Side-chain requirements of a minibinder against 7,8-dihydroneopterin aldolase

The target was 7,8-dihydroneopterin aldolase from Bacteroidales, an enzyme of folate biosynthesis. Its site comprised a short helical stretch, neighbouring strands and loops, and was approached by a helical minibinder of 83 residues.

Target sequence: MKTAIHIGSMRFYAYHGVLPQEQKAGNYFRVEVTLYTDFSRALTSDSLDDTVNYADIYQVIADEMAHPSQLLEHVAGRIITALTHQFPSITGGKIIVTKEKPPITGDIRDVSVVVEW

Starting binder sequence: MSAEERYEEAAERIVRTSGDPEEGYEQVLRAVRREPDMPKEAGAHMVLYVFYQLGGSDERSLRLFDRHYDELEEIYEERARAQ

Computed backbone of the complex, before any changes:
């Protein structure tokens, strides 16, 4: 049996960016995660002790989003490191970090980096 | 439509209707002044959007952004003191 926790589209106002203007004014970002962790026991026990609390996962992500990085890739890496350190039962996952209205001339709604591990 | 979506649409319209970045920044600041409840994050994002779409990377363009962003900050500081 394979189990995962998915938290869709978490939105943050944050200050990640390479351009000084981005770092000054900020922007909207989204994070989406799928985290492989064995909660097969929770399927029958109905116990929070047998899973990872998604509220705790959100808080780790929010804390990382509160500290700027230049690259979205670095933001993703920091979040993966923080999640796997805090929740050792996480064995892999997928993260999508999105910057809304990126600093690109043109009609581009957003840009994302995707990491699977 | 959320307030945030409305602010984003306003910024897009301002960019479409402005002939140059200075006009764009002035329209954003005018919109901010007309909406006393607009959060600073929304105003800042609108100024940044004008910079991305209409601004350049040369020294004059960067000073233009800084000047208008400073004015934005003054508006919000005045609002905070009035509270």

The site included target Gln21, Glu22, Lys24 and Ala25 in the helix, Arg11, Tyr13, Asn27 and Tyr28 in strands, and a loop from Lys101 to Gly106. All structures and effects on binding were computational predictions, not measurements. Each mutant was made from, and compared with, the best design so far, termed the current lead. Mutations always refer to the binder.

Y52F improved predicted binding. Tyr52, in binder helix 3, had hydrogen-bonded to target Glu22 and packed against Glu22, Pro102 and Pro103. Phenylalanine gave up that bond but kept the packing, and a backbone hydrogen bond to target Thr105 appeared. The ring, well suited to proline surfaces, seemed to matter more than the hydroxyl. This mutant became the current lead.

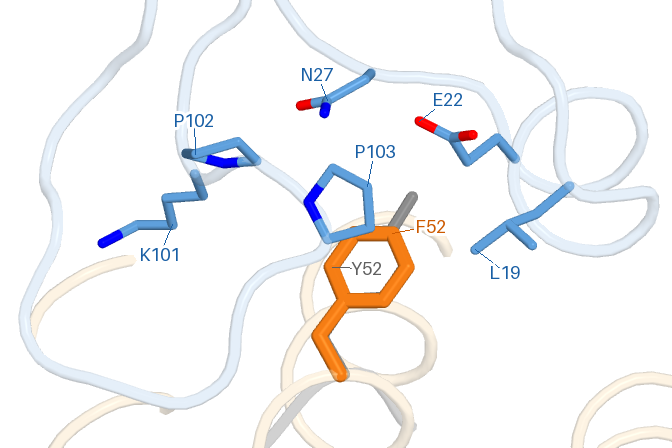
Y52F near target Glu22, Pro102 and Pro103, with the old side chain in gray, the new one in orange and target residues in blue. Only one of the repeated predictions is pictured each time, with dashes for its possible hydrogen bonds; a bond that most other predictions lack is treated as absent in the text.

A42M scored below the current lead. Ala42, in helix 3, had only grazed target Tyr28, and the methionine mutant could not be placed reliably on the target. There may have been little room for a longer side chain.

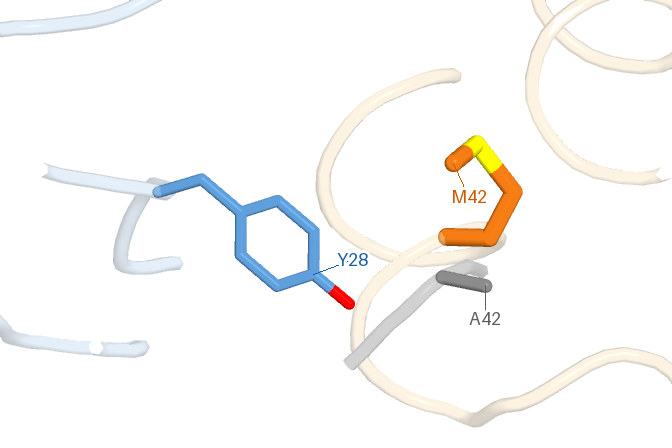
A42M beside target Tyr28.

Together, L48F, Y49I and D70Q greatly reduced predicted binding. Leu48 had rested on target Gln21, Glu22 and Ala25, Tyr49 on Lys101, and Asp70 of helix 4 had formed a salt bridge with Lys24. No dependable complex emerged, so added bulk, a lost ring and a lost charge all remained possible causes.

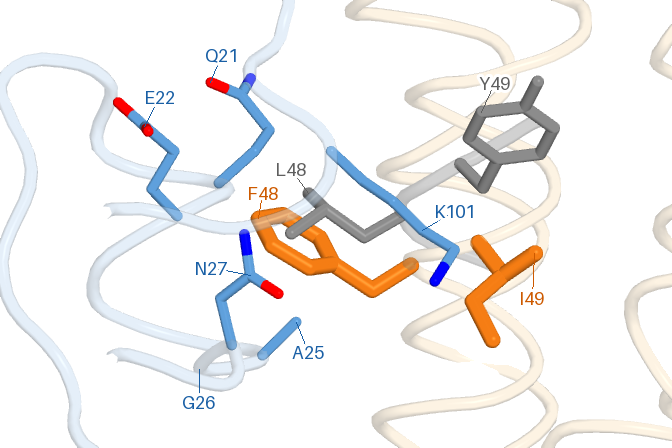
L48F and Y49I with target Gln21, Glu22, Ala25 and Lys101.

With D66Q, predicted binding fell sharply. Asp66, in helix 4, had formed a salt bridge with target Lys24. Glutamine can hydrogen-bond but carries no charge, and the mutant's position on the target became uncertain, suggesting that this ion pair helped anchor the helix.

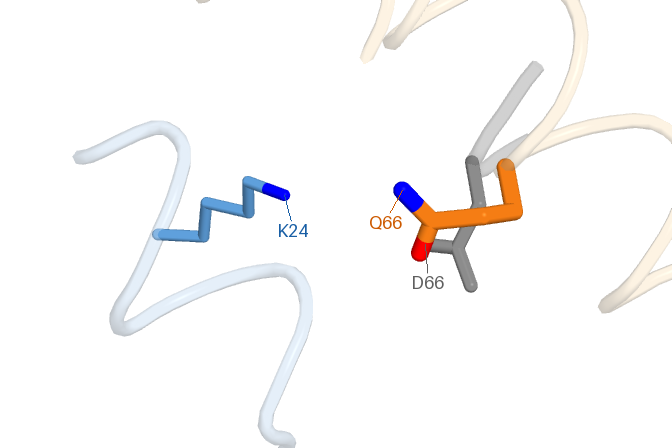
D66Q beside target Lys24.

H45F reduced predicted binding. His45, in helix 3, had hydrogen-bonded to target Asn27 while packing against Asn27, Tyr28 and Lys101. Phenylalanine retains a ring but has no polar atoms to offer Asn27, which may explain why no convincing arrangement was found.

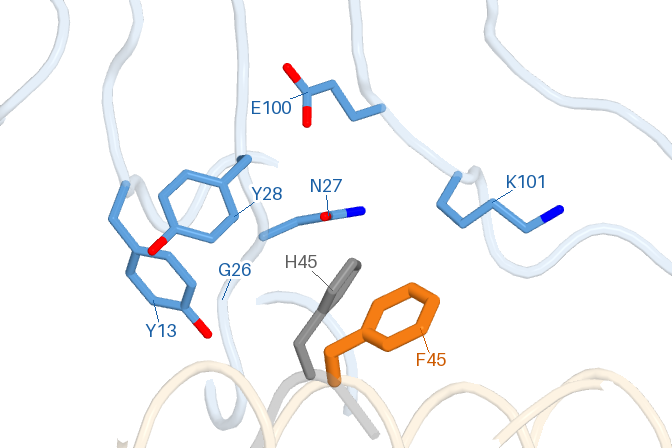
H45F among target Asn27, Tyr28 and Lys101.

The mutant carrying E4R, A42L and Q53Y scored below the current lead. Glu4, in helix 1, had paired with target Arg11, and Ala42 had brushed Tyr28. In the current lead, Gln53 of helix 3 hydrogen-bonded to the backbone of target Ile104 and Gly106. Facing arginine with arginine was plausibly unfavourable, but without a reliable structure its effect could not be separated from the two enlargements.

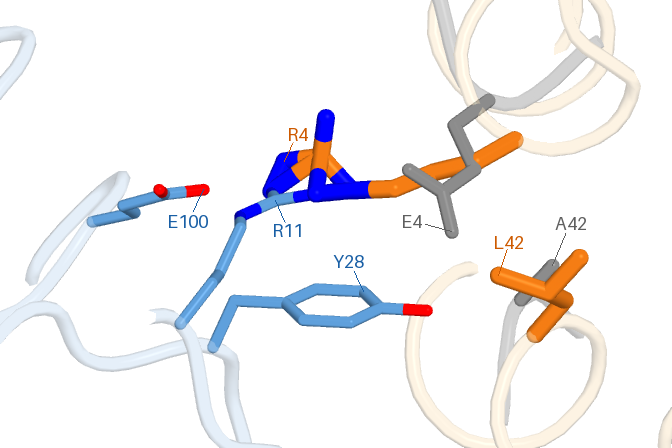
E4R and A42L with target Arg11 and Tyr28.

Predicted binding was also reduced by E41R, L48N and Q53M in combination. These helix 3 mutations reversed the charge of a residue lying on target Tyr13, made the contact with the target helix polar, and removed the amide that bonded to the loop backbone. The binding mode was unresolved, and no one mutation could be held responsible.

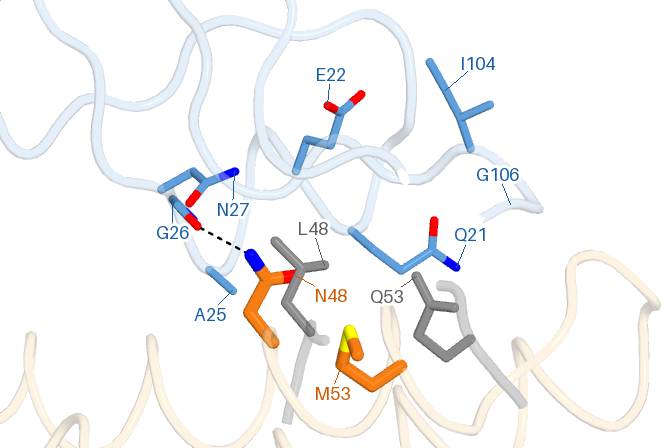
L48N and Q53M with target Gln21, Glu22, Ala25, Ile104 and Gly106.

E41L alone scored far below the current lead. Glu41 had packed against target Tyr13, a contact that leucine might seem able to supply, yet the mutant had no well-defined placement. Glutamate's charge or unbranched stem may have mattered, although the contacts did not establish why.

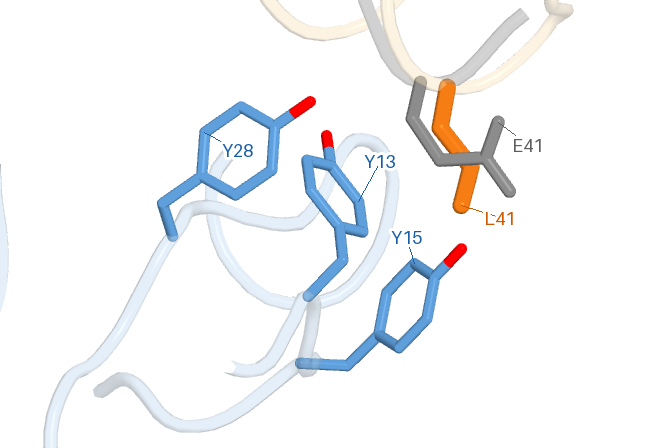
E41L near target Tyr13, Tyr15 and Tyr28.

H45N greatly improved predicted binding. Asparagine preserved the histidine's hydrogen bond to target Asn27 and its packing on Tyr28, while no longer pressing against Asn27 and Lys101. Taken with H45F, this suggested that the position favoured a compact polar group over a ring. The mutation was carried forward alongside Y52F.

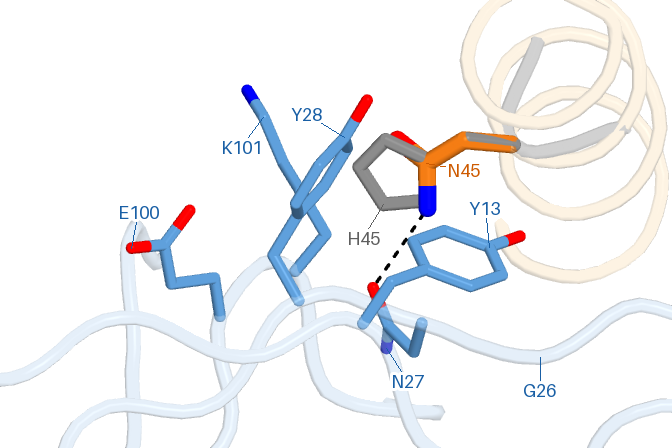
H45N among target Asn27, Tyr28 and Lys101.

F65V lowered predicted binding considerably. Phe65, in helix 4, had packed against target Gln21, which the shorter valine scarcely reached. A flat aromatic face can cover a glutamine side chain, and losing that cover was a likely cause.

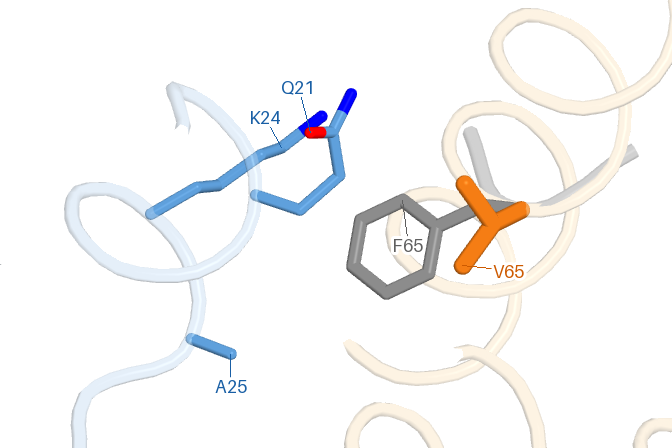
F65V near target Gln21, Lys24 and Ala25.

A large reduction in predicted binding followed A44T. Ala44, in helix 3, had sat against target Ala25, and the threonine mutant yielded no trustworthy complex. Two alanines allow helices to approach closely, so even a modest branched side chain may have been too large.

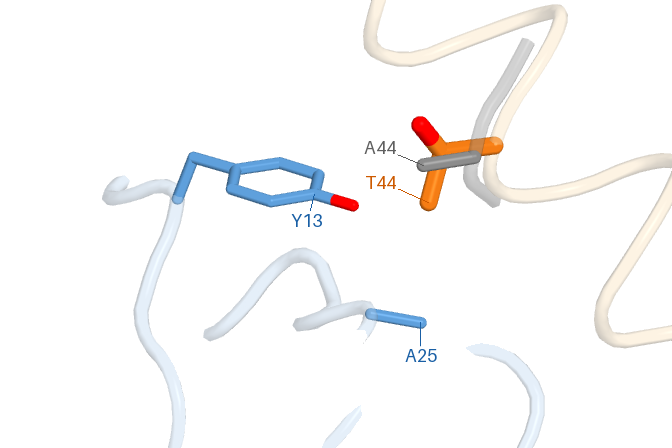
A44T with target Tyr13 and Ala25.

Y69S scored well below the current lead. Tyr69, in helix 4, had lain across target Lys24 and Ala25, whereas serine made only marginal contact with Lys24. Binder Asp70 regained its earlier salt bridge to that lysine, but this apparently could not replace the ring's broad packing surface.

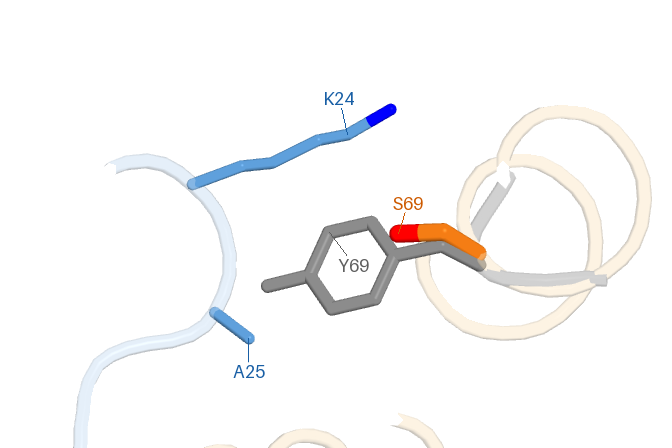
Y69S beside target Lys24 and Ala25.

Predicted binding was strongly reduced by Y49R. Like the tyrosine, arginine packed against target Lys101, but it brought a positive charge next to another. The backbone hydrogen bond from binder Phe52 to target Thr105 also disappeared, hinting at a shift against the loop.

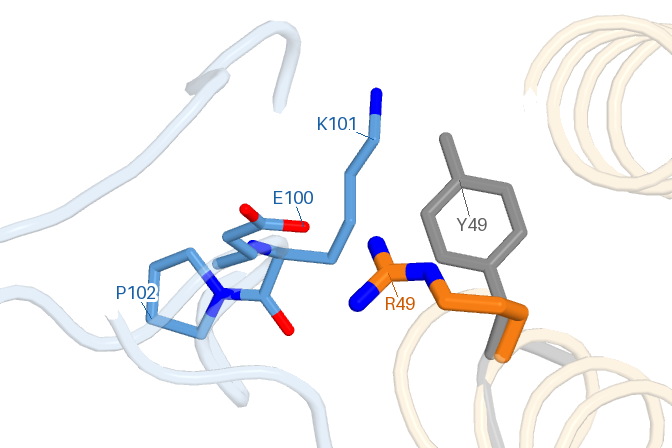
Y49R near target Glu100, Lys101 and Pro102.

Q53T likewise fell far below the current lead. Gln53 had hydrogen-bonded to the backbone of target Ile104 and Gly106, while threonine made no lasting target contact, and the bond between binder Phe52 and target Thr105 was again lost. Threonine was probably too short to hold the loop as the long, amide-tipped glutamine had.

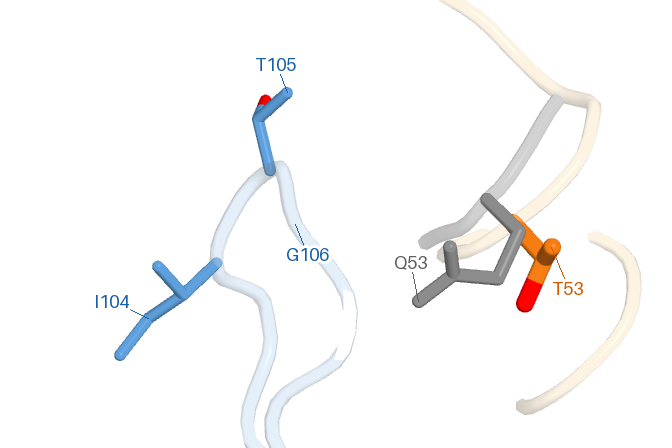
Q53T beside target Ile104, Thr105 and Gly106.

The combination of A11L, L48I and L62E improved predicted binding. Leu11, in helix 1, lightly touched target Lys101, where alanine had made no steady contact. Ile48 kept the packing on Gln21, Glu22 and Ala25 but dropped a contact with Asn27, and position 62 in helix 4 remained at the fringe of Gln21.

Elsewhere, binder Glu8 exchanged its salt bridge with target Arg11 for one with Lys101 and no longer lay near the like-charged Glu100, while binder Glu41 lost a backbone hydrogen bond to Tyr13. Relief of repulsion may have helped, but no single mutation could be credited. All three passed into the current lead.

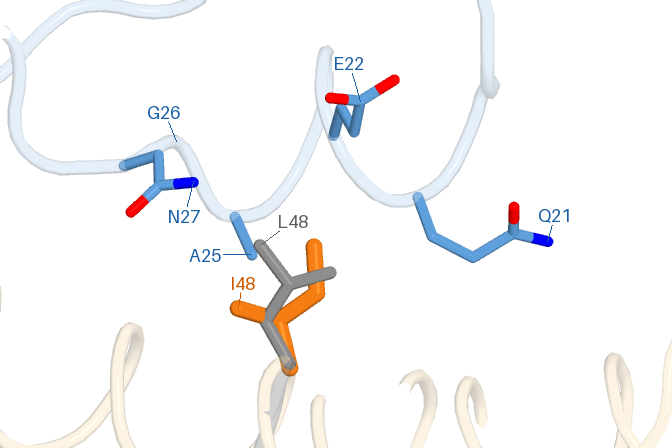
L48I against target Gln21, Glu22, Ala25 and Asn27.

F65Y markedly reduced predicted binding. Tyrosine kept the packing on target Gln21 and added a hydrogen bond to its backbone, but binder Ile48 lost contact with target Glu22. Accommodating the hydroxyl may have displaced the neighbouring packing, so that an extra hydrogen bond brought no net benefit.

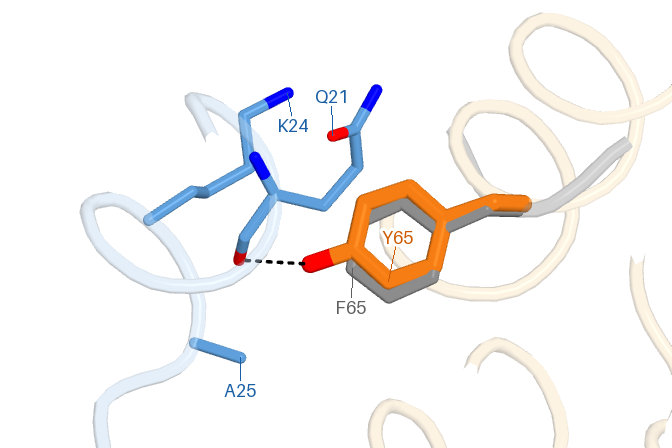
F65Y near target Gln21, Lys24 and Ala25.

F65I also scored far below the current lead. It replaced the ring on target Gln21 with a branched aliphatic group, and no credible pose was obtained. With the valine and tyrosine results, this implied that neither hydrophobicity nor aromaticity alone sufficed, and that the exact shape of phenylalanine mattered.

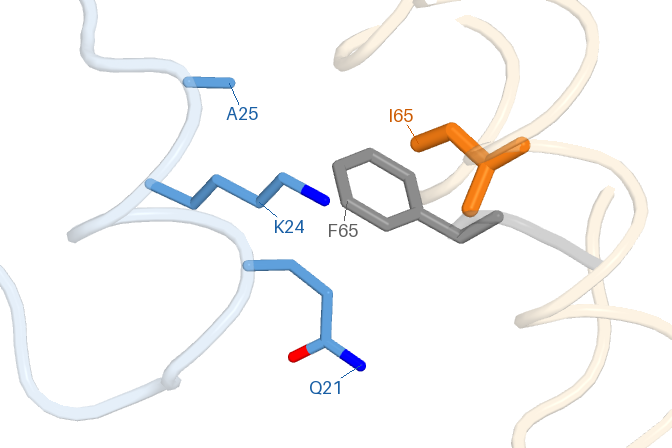
F65I near target Gln21, Lys24 and Ala25.

Combining N45H, I48L and E62V reduced predicted binding substantially. In the current lead, Asn45 hydrogen-bonded to both target Asn27 and Lys101, whereas histidine kept the first bond and merely packed on the lysine. Leu48 and Val62 made the same contacts as their predecessors. Binder Glu8 gained packing on Lys101, and binder Gln53 lost packing on Thr105. The earlier H45N result made histidine a likely contributor, although this mutant did not isolate it.

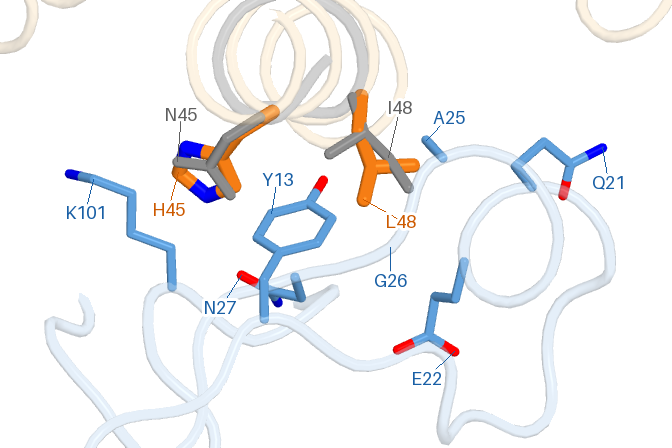
N45H and I48L with target Gln21, Glu22, Ala25, Asn27 and Lys101.

The mutant with E41K, F51K and Y69R scored far below the current lead. Glu41 had packed on target Tyr13, Phe51 of helix 3 on Gln21, and Tyr69 on Lys24 and Ala25. The mutations removed two rings and introduced three positive side chains, one where Lys24 could repel it. The complex could not be modelled with confidence, and their separate effects remained unknown.

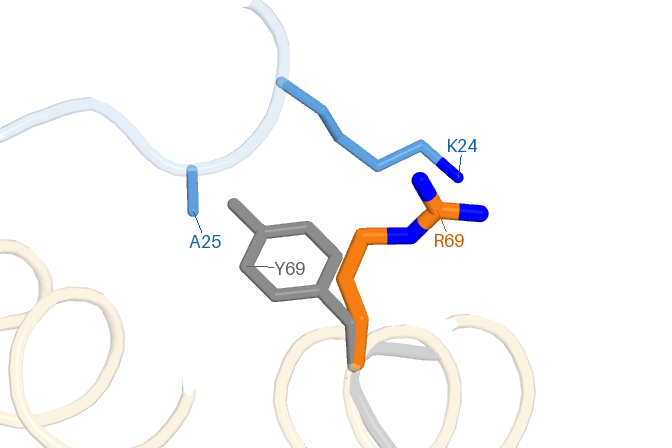
Y69R, with the mutant laid onto the earlier design's pose, beside target Lys24 and Ala25.

The best design overall carried A11L, H45N, L48I, Y52F and L62E. Its predicted binding was greatly improved over the starting binder, and its interface was modelled with confidence.

Final binder sequence: MSAEERYEEALERIVRTSGDPEEGYEQVLRAVRREPDMPKEAGANMVIYVFFQLGGSDERSERLFDRHYDELEEIYEERARAQ

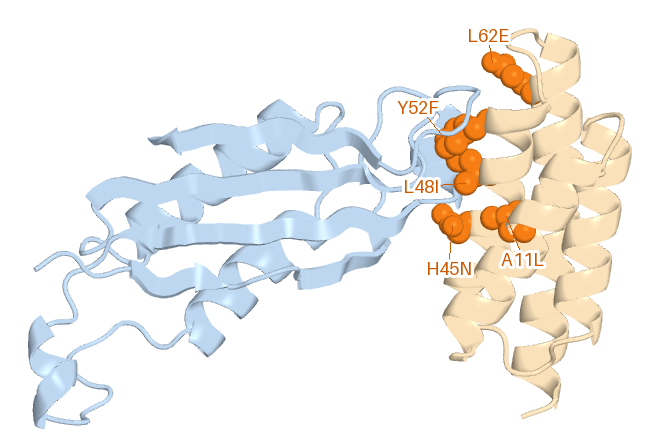
The whole final complex, with the target in pale blue, the binder in pale orange and side chains differing from the start as orange spheres.

The predictions favoured a binder that covered the target helix with closely fitting side chains from helices 3 and 4. Phenylalanine at binder position 65 and tyrosine at 69 suited target Gln21, Lys24 and Ala25, with alanine preferred at 44 and aspartate at 66 to pair with Lys24. Binder Phe51 and Ile48 completed this patch, although neither was tested alone.

Along the target strands and loop, the predictions favoured a compact amide at binder position 45 for Asn27 and Lys101, tyrosine at 49 against Lys101, phenylalanine at 52 on the two prolines, and glutamine at 53 to reach the loop backbone. Glutamate was preferred to leucine at 41, against target Tyr13, while binder Glu4 and Glu8 complemented target Arg11 and Lys101.

The changes to avoid, on these predictions, were added bulk at binder positions 42 and 44, a ring at 45, a hydroxyl on the rings at 52 and 65, shorter side chains at 53, 65 and 69, loss of the charge at 66, and positive charge facing the target's lysines.